Researcher: The target is a DUF1871 domain-containing protein from Bacillaceae.

Target sequence: MEGSSSVSMQRKKEIVNKIINDWDPMGLIAMGAREDRYIVEIEQIVDGLYQTDTVDEFAARIKLCLDYSFSTDFSSITCLQVAVLIWEEVNE

Starting binder: SKEEEEARLEKELMEEYIKLLIESPELIRRFVKESAPIIKALQEQGKTDAEILIELIEYVKEALQ

Folding the sequences together gives this model.
């Protein structure tokens, strides 16, 4: 079934990639890293879109991914904002 | 208990914030980058998530007017 709600995996990866790199959570791209620096995290976040039923679950998944990858404690509110941005663009 | 009441308030505030963000996706795109250091600073000042959410909700509502 192909409608607005059936955005392809490739398109979801493009959406998440753009939003995560624009956010640049560790400032790595601003410091000169390549635009694929967050690709592992981006793929995990895309998987999270398929594994969660609500945007607040998705936000918690984003936080879990980033806290683990970078051994830090990201703001749950910032992760919620990012989750909403991704969720809305994917489910348009 | 006080902890249960605070958790309920935070959940209600989070749900209200999500609704506002859904209505304003272009606003949130700019706001995510600008608000992250502000949220961090408020947390470092000892503000609770509920207090931070109240400020963000007011900001978004004002921006939507």
């Amino acid at each position: 079934m192909e409608g607005s709600s059936s955005v392809s995996m490739q398109r979801k990866k493009e959406i998440v990639n753009k939003i995560i790199n624009d956010w640049d959570p560790m400032g790595l791209i601003a410091m000169g890293a390549r635009e694929d620096r967050y690709i592992v995290e981006i793929e995990q976040i895309v998987d999270g879109l398929y594994q969660t039923d609500t945007v607040d679950e998705f936000a918690a998944r984003i936080k879990l991914c980033l806290d683990y990858s970078f051994s830090t404690d990201f703001s749950s509110i910032t992760c919620l904002q990012v989750a909403v941005l991704i969720w809305e663009e994917v489910n348009e | 208990s006080k902890e249960e009441e605070e958790a309920r308030l935070e959940k209600e505030l989070m749900e209200e914030y999500i609704k506002l963000l859904i209505e304003s996706p272009e606003l949130i795109r700019r706001f995510v980058k600008e608000s992250a250091p502000i949220i961090k600073a408020l947390q470092e000042q000892g503000k609770t998530d509920a207090e931070i959410l109240i400020e963000l909700i007011e900001y978004v509502k004002e921006a939507l007017q």

Modeller: Every structure and outcome here comes from a computer prediction, with nothing measured in a lab.

Researcher: The first candidate makes the binder substitutions I28M, F31Y and D49N. Ile28 rests on target Leu85, Phe31 grazes target Gln81, and Asp49 hydrogen-bonds to target Ser76 and touches Ile77. What happens?

Modeller: The set is computed to be favorable and is kept. Met28 reaches target Val84 as well as Leu85, Tyr31 has no lasting contact, and Asn49 keeps the aspartate's partners. Methionine's reach may help, but no substitution is isolated.

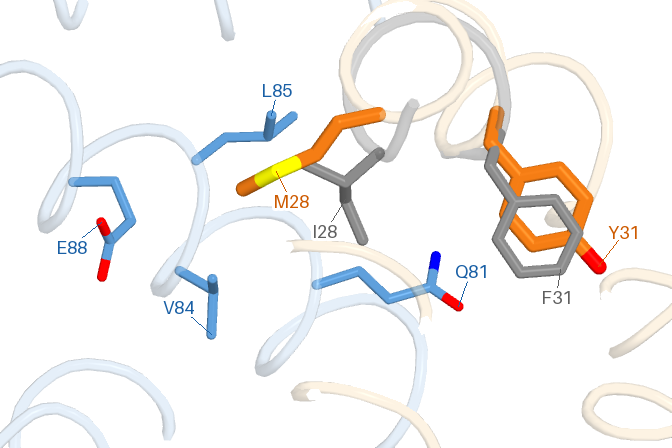
I28M and F31Y near target Gln81, Val84 and Leu85, with old side chains gray, new ones orange and target residues blue. Throughout, dashed lines are the polar contacts of just the one model drawn; the discussion ignores those that don't recur across predictions.

Researcher: What about Y17L, V32L and N49Y? Tyr17 hydrogen-bonds to target Gln81, Val32 touches target Trp23 and Gln81, and Asn49 meets target Ser76 and Ile77.

Modeller: Predicted binding is much weaker. The binder cannot be placed reliably, so lost hydrogen bonds and crowding are only guesses.

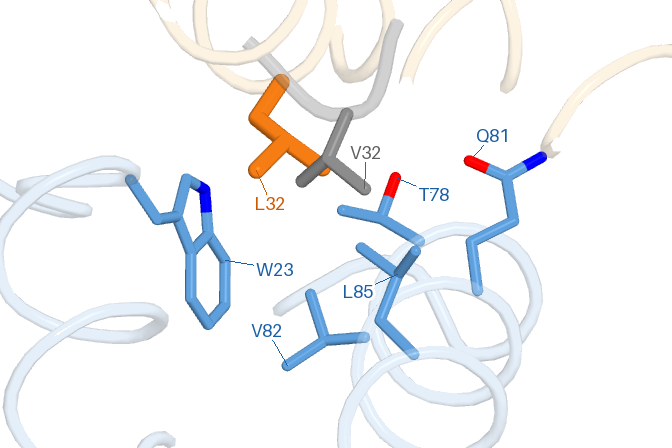
V32L near target Trp23, Gln81 and Leu85.

Researcher: And A36Y alone? Ala36 only brushes target Trp23 and Thr78.

Modeller: It is predicted to stabilize the complex greatly and carries forward. Tyr36 lies against target Trp23, Thr78 and Val82, while binder Lys33 gains a salt bridge to target Asp22. The ring probably covers surface that alanine leaves open.

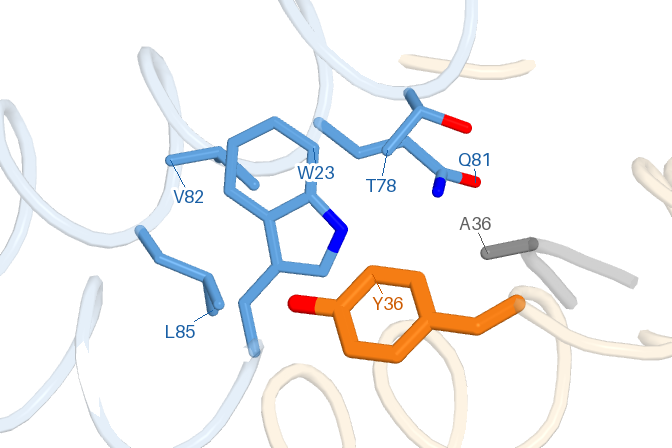
A36Y beside target Trp23, Thr78 and Val82.

Researcher: How do R29F, V32S and L53I fare? Arg29 pairs with target Glu89 near the like-charged Lys18, Val32 touches target Gln81 and Leu85, and Leu53 touches target Ile77.

Modeller: The predicted effect is negative. Phe29 meets target Ile19 and Asp22, Ser32 adds a hydrogen bond to target Gln81, and Ile53 stays on target Ile77. These contacts may not repay the lost salt bridge.

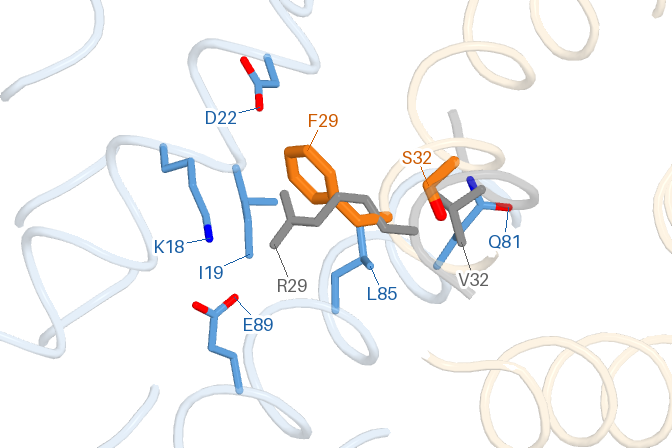
R29F and V32S with target Ile19, Asp22, Gln81 and Glu89.

Researcher: What of Y17L, L21V and V32T? Tyr17 hydrogen-bonds to target Gln81, Leu21 grazes it, and Val32 sits against it and target Leu85.

Modeller: They are predicted to be very harmful, and no trustworthy arrangement emerges. Both candidates containing Y17L behave this way, suggesting that the tyrosine matters, although both also alter binder Val32.

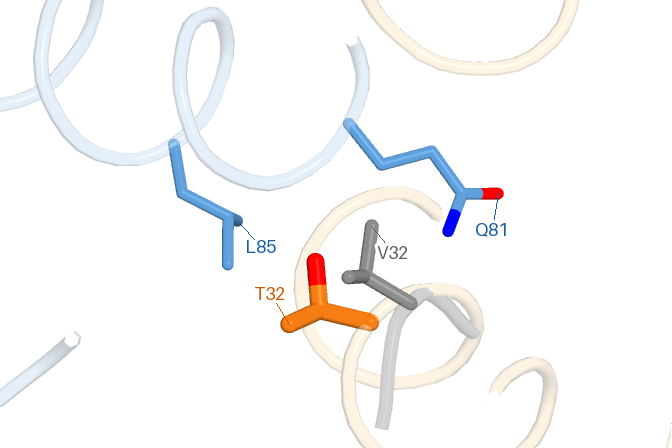
V32T laid onto the earlier design's pose, beside target Gln81 and Leu85.

Researcher: And M28A with Y36D? Met28 covers target Val84, Leu85 and Glu88, and Tyr36 covers target Trp23, Thr78 and Val82.

Modeller: The pair is computed to be highly unfavorable. Ala28 hardly reaches target Leu85, and Asp36 offers only a hydrogen bond to target Thr78. Two patches lose packing, and a charge beside nonpolar surface may add to the cost.

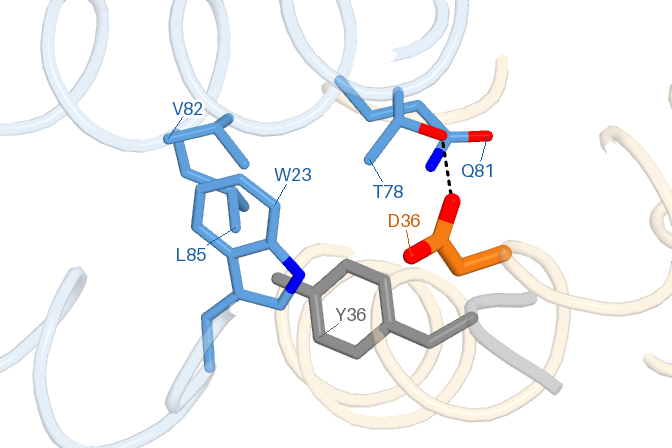
Y36D near target Trp23, Thr78 and Val82.

Researcher: What do Y17T, I18S and Q43T do? Tyr17 bonds to target Gln81, Ile18 lies on target Leu80 and Val84, and Gln43 skims target Ser75.

Modeller: They are predicted to destabilize the complex severely. None of the new residues holds a contact, and the binder shifts, its Tyr31 now bonding to target Gln81. Small polar side chains probably cannot anchor the first helix.

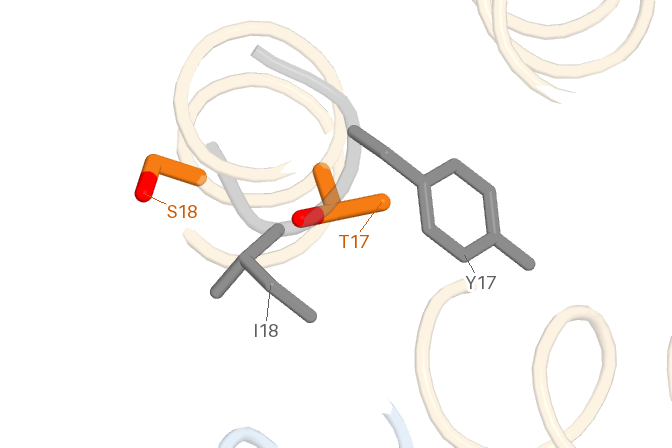
I18S and Y17T, with the old binder laid onto the new pose.

Researcher: How about M14R, E15L and P25K? Met14 touches target Ile77 and Leu80, while Glu15 and the loop residue Pro25 have no regular target partner.

Modeller: Predicted binding is stronger, and all three stay. Arg14 forms a salt bridge with target Asp56 while still leaning on Leu80; Leu15 and Lys25 remain unengaged. Arginine's long stem and charged tip plausibly suit a nonpolar patch with an acidic edge, though its share is not isolated.

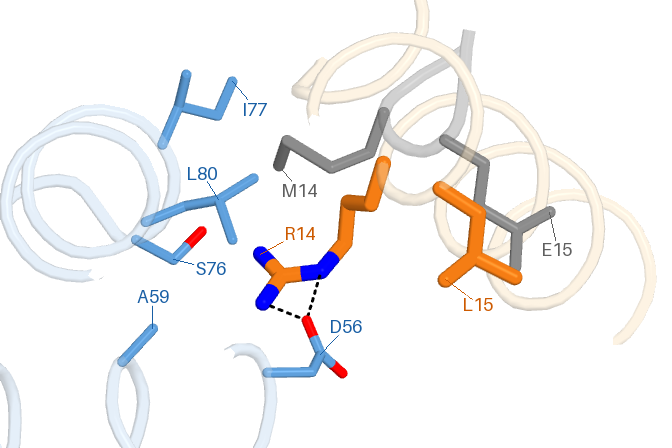
M14R and E15L with target Asp56, Ile77 and Leu80.

Researcher: Suppose R14M, M28I and N49D restore the starting residues there. Arg14 meets target Asp56 and Leu80, Met28 target Leu85 and Glu88, and Asn49 target Ser76 and Ile77.

Modeller: That is predicted to be harmful. Met14 touches the same partners without the salt bridge, Ile28 meets target Val84 and Leu85, and Asp49 lacks the bond to target Ser76. Those polar losses may be responsible, even though binder Lys11 now pairs with target Asp56.

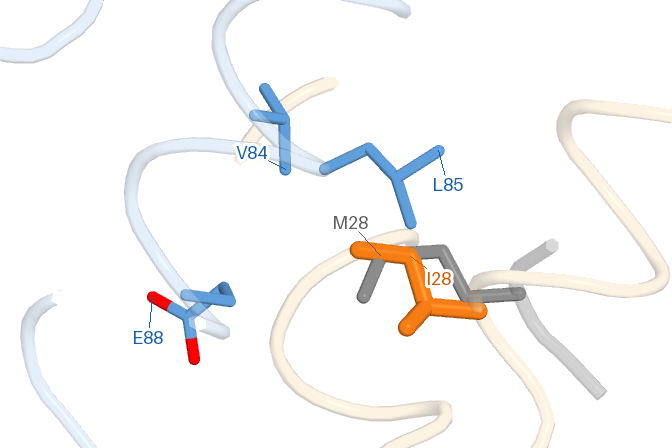
M28I beside target Val84, Leu85 and Glu88.

Researcher: And T48S? Thr48 sits in a binder loop with no persistent target contact.

Modeller: It is predicted to be harmless but brings no gain, so Thr48 stays. Serine does not engage the target either, which likely explains the tie.

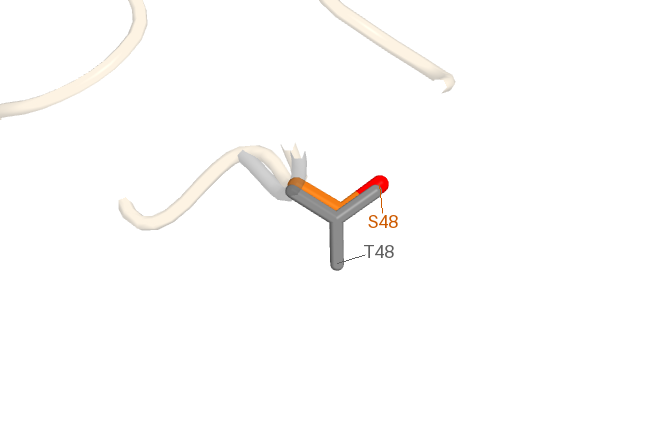
T48S, with no target residue close enough to draw.

Researcher: What about R14K, I39V and N49F? Arg14 pairs with target Asp56, Ile39 and Asn49 touch target Ile77, and Asn49 also bonds to target Ser76.

Modeller: The predicted effect is strongly negative. Lys14 retains the salt bridge, but Val39 only skims the target, and Phe49 touches target Ile77 without bonding to Ser76. A looser fit around that isoleucine seems the likelier cause.

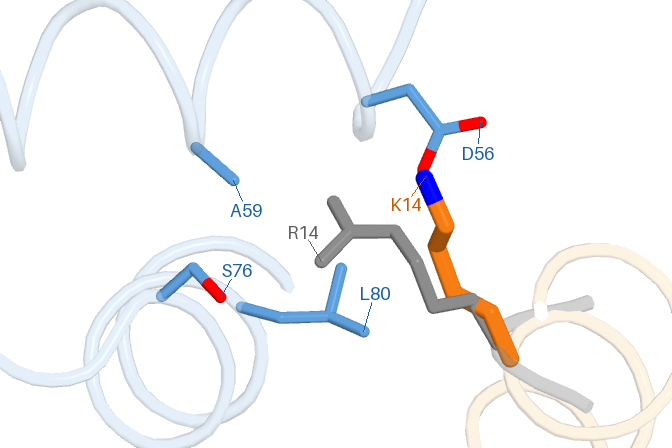
R14K near target Asp56 and Leu80.

Researcher: And K2E with Y36F? Lys2 has no regular target contact, and Tyr36 rests on target Trp23 and Thr78.

Modeller: Predicted binding is weaker. Phe36 keeps both partners and Glu2 finds none, so the contacts do not explain it. The missing hydroxyl or the charge reversal could matter.

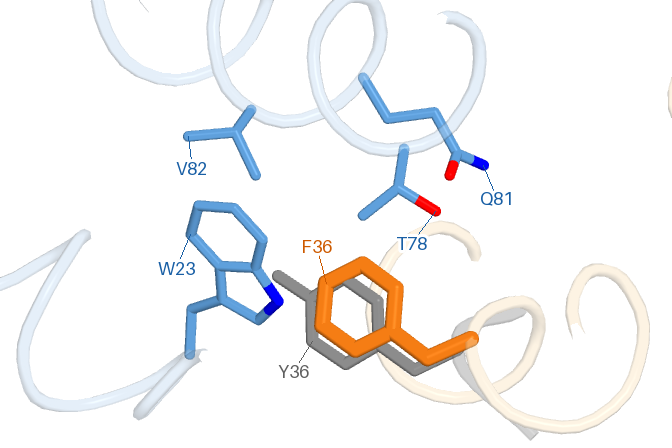
Y36F beside target Trp23 and Thr78.

Researcher: How do M28I and Y36P compare? Met28 lies on target Leu85 and Glu88, and Tyr36 on target Trp23 and Thr78.

Modeller: The predicted effect is neutral, so the best design so far stands. Ile28 keeps only target Leu85, and Pro36 only target Thr78. Proline usually strains a helix, but new contacts may compensate: binder Leu21 reaches target Gln81 and Val84, and binder Lys25 reaches target Glu88.

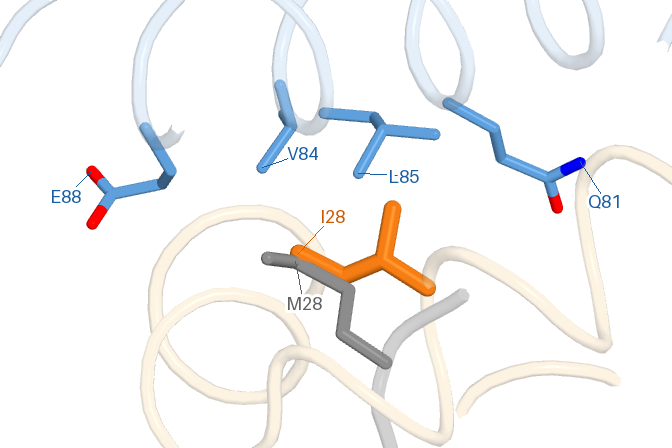
M28I with target Gln81, Val84, Leu85 and Glu88.

Researcher: What of R14M, I22A and M28A? Arg14 pairs with target Asp56, Ile22 touches target Glu88, and Met28 touches target Leu85 and Glu88.

Modeller: They are computed to be very unfavorable. Met14 holds only target Leu80, and both alanines scarcely reach the target. Losing packing and a salt bridge together is the probable cost.

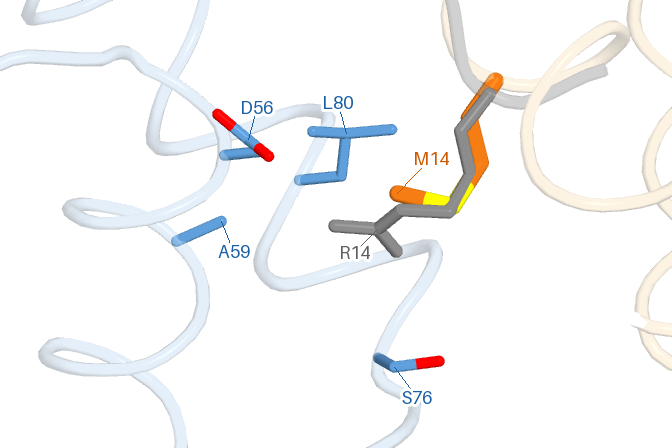
R14M near target Asp56 and Leu80.

Researcher: And Q43E with I52V? Gln43 grazes target Ser75, and Ile52 sits against target Ile77.

Modeller: The pair is predicted to be helpful and joins the best design so far. Glu43 settles against target Ser75 with a hydrogen bond, Val52 keeps target Ile77, and binder Leu21 gains target Val84. A carboxylate is a good acceptor for serine, which may contribute, but the two substitutions are not separated.

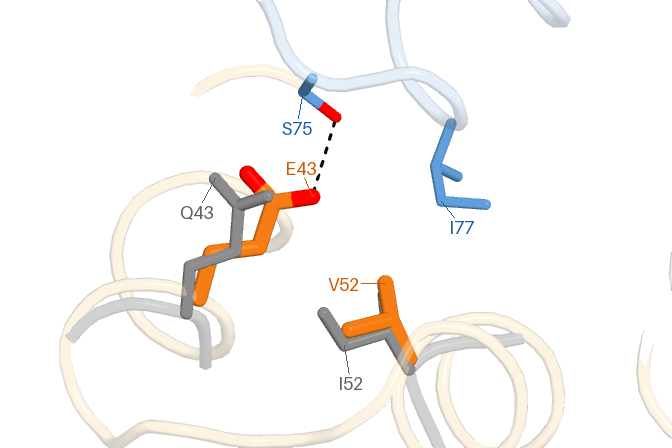
Q43E and I52V beside target Ser75 and Ile77.

Researcher: What do R14F, I18T and M28G do? Arg14 meets target Asp56 and Leu80, Ile18 target Val55, Leu80 and Val84, and Met28 target Leu85 and Glu88.

Modeller: Predicted binding is far weaker. Phe14 touches target Ile77 and Leu80 but cannot form a salt bridge, Thr18 retains only target Val84, and Gly28 hardly meets target Leu85. Binder Arg29 also loses its bridge to target Glu89. Thinner packing and lost charge pairs probably add up.

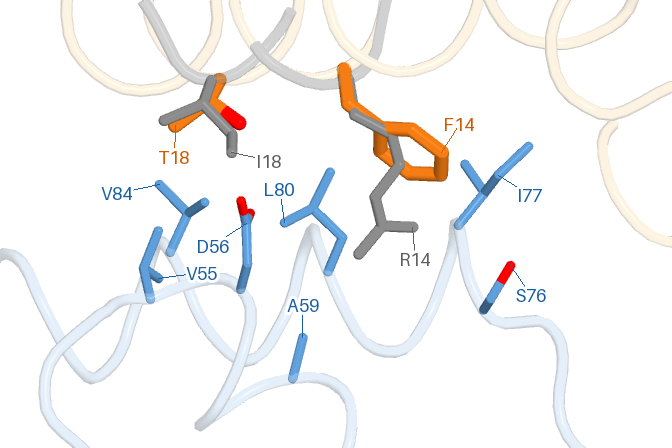
R14F and I18T with target Val55, Asp56, Leu80 and Val84.

Researcher: How about R29K, V52M and L56K? Arg29 meets target Leu85 and Glu89, Val52 touches target Ile77, and Leu56 brushes target Ile77 and Gln81.

Modeller: They are predicted to destabilize the complex markedly. Lys29 keeps the salt bridge, Met52 stays on target Ile77, and Lys56 grazes target Gln81, while binder Tyr17 and Met28 lose some packing. The contacts explain little, though a charge replacing leucine might disturb its neighbors.

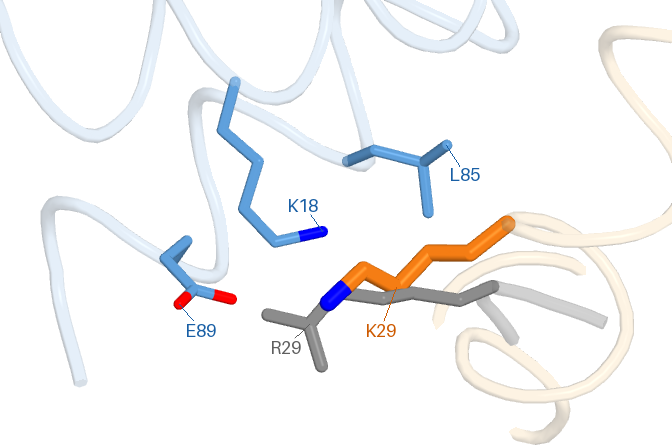
R29K near target Lys18, Leu85 and Glu89.

Researcher: And L53H alone? Leu53, on the binder's third helix, rests against target Ile77.

Modeller: It is predicted to be severely harmful, leaving no reliable placement to inspect. A polar ring probably suits this nonpolar spot poorly, whereas isoleucine preserves the contact in an earlier candidate.

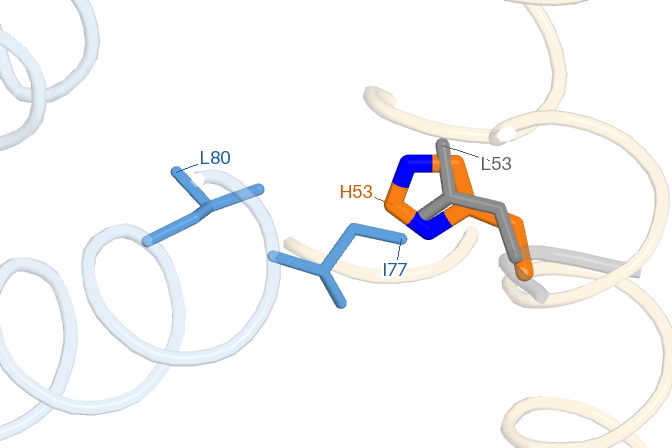
L53H near target Ile77 and Leu80.

Researcher: Which design is best overall?

Modeller: The one carrying M14R, E15L, P25K, I28M, F31Y, A36Y, Q43E, D49N and I52V. Its interface is modelled with confidence, and its predicted binding is far stronger than the starting binder's.

Final binder: SKEEEEARLEKELRLEYIKLLIESKELMRRYVKESYPIIKALEEQGKTNAEVLIELIEYVKEALQ

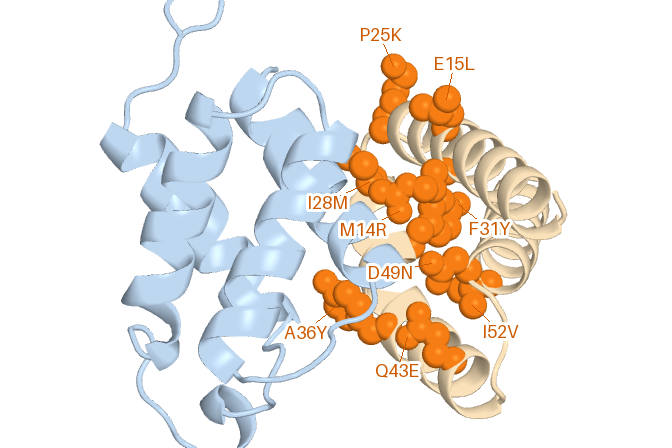
The whole final complex, with the target pale blue, the binder pale orange and side chains that differ from the start as orange spheres.

Researcher: What does this target want from a binder?

Modeller: The predictions favor nonpolar cover along the target helix running from Ser76 to Glu89. Binder Ile39, Val52 and Leu53 surround target Ile77, while binder Ile18, Leu21, Met28 and Val32 cover target Leu80, Val84 and Leu85. Between these patches, target Gln81 hydrogen-bonds with binder Tyr17 and Ser35. Tyrosine at binder position 36, against target Trp23 and Thr78, gives the clearest single gain, although the proline candidate shows that an aromatic ring is not indispensable.

Around the edge, they favor matched polar partners. Binder Arg14, Arg29 and Lys33 pair with target Asp56, Glu89 and Asp22 respectively, and binder Glu43 and Asn49 hydrogen-bond to target Ser75 and Ser76.

They argue directly against histidine at binder position 53. Less certainly, since the substitutions come in groups, they disfavor replacing binder Tyr17, putting small polar residues at 18, trimming 28 to alanine or glycine, and placing aspartate at 36, aromatic rings at 49 or lysine at 56.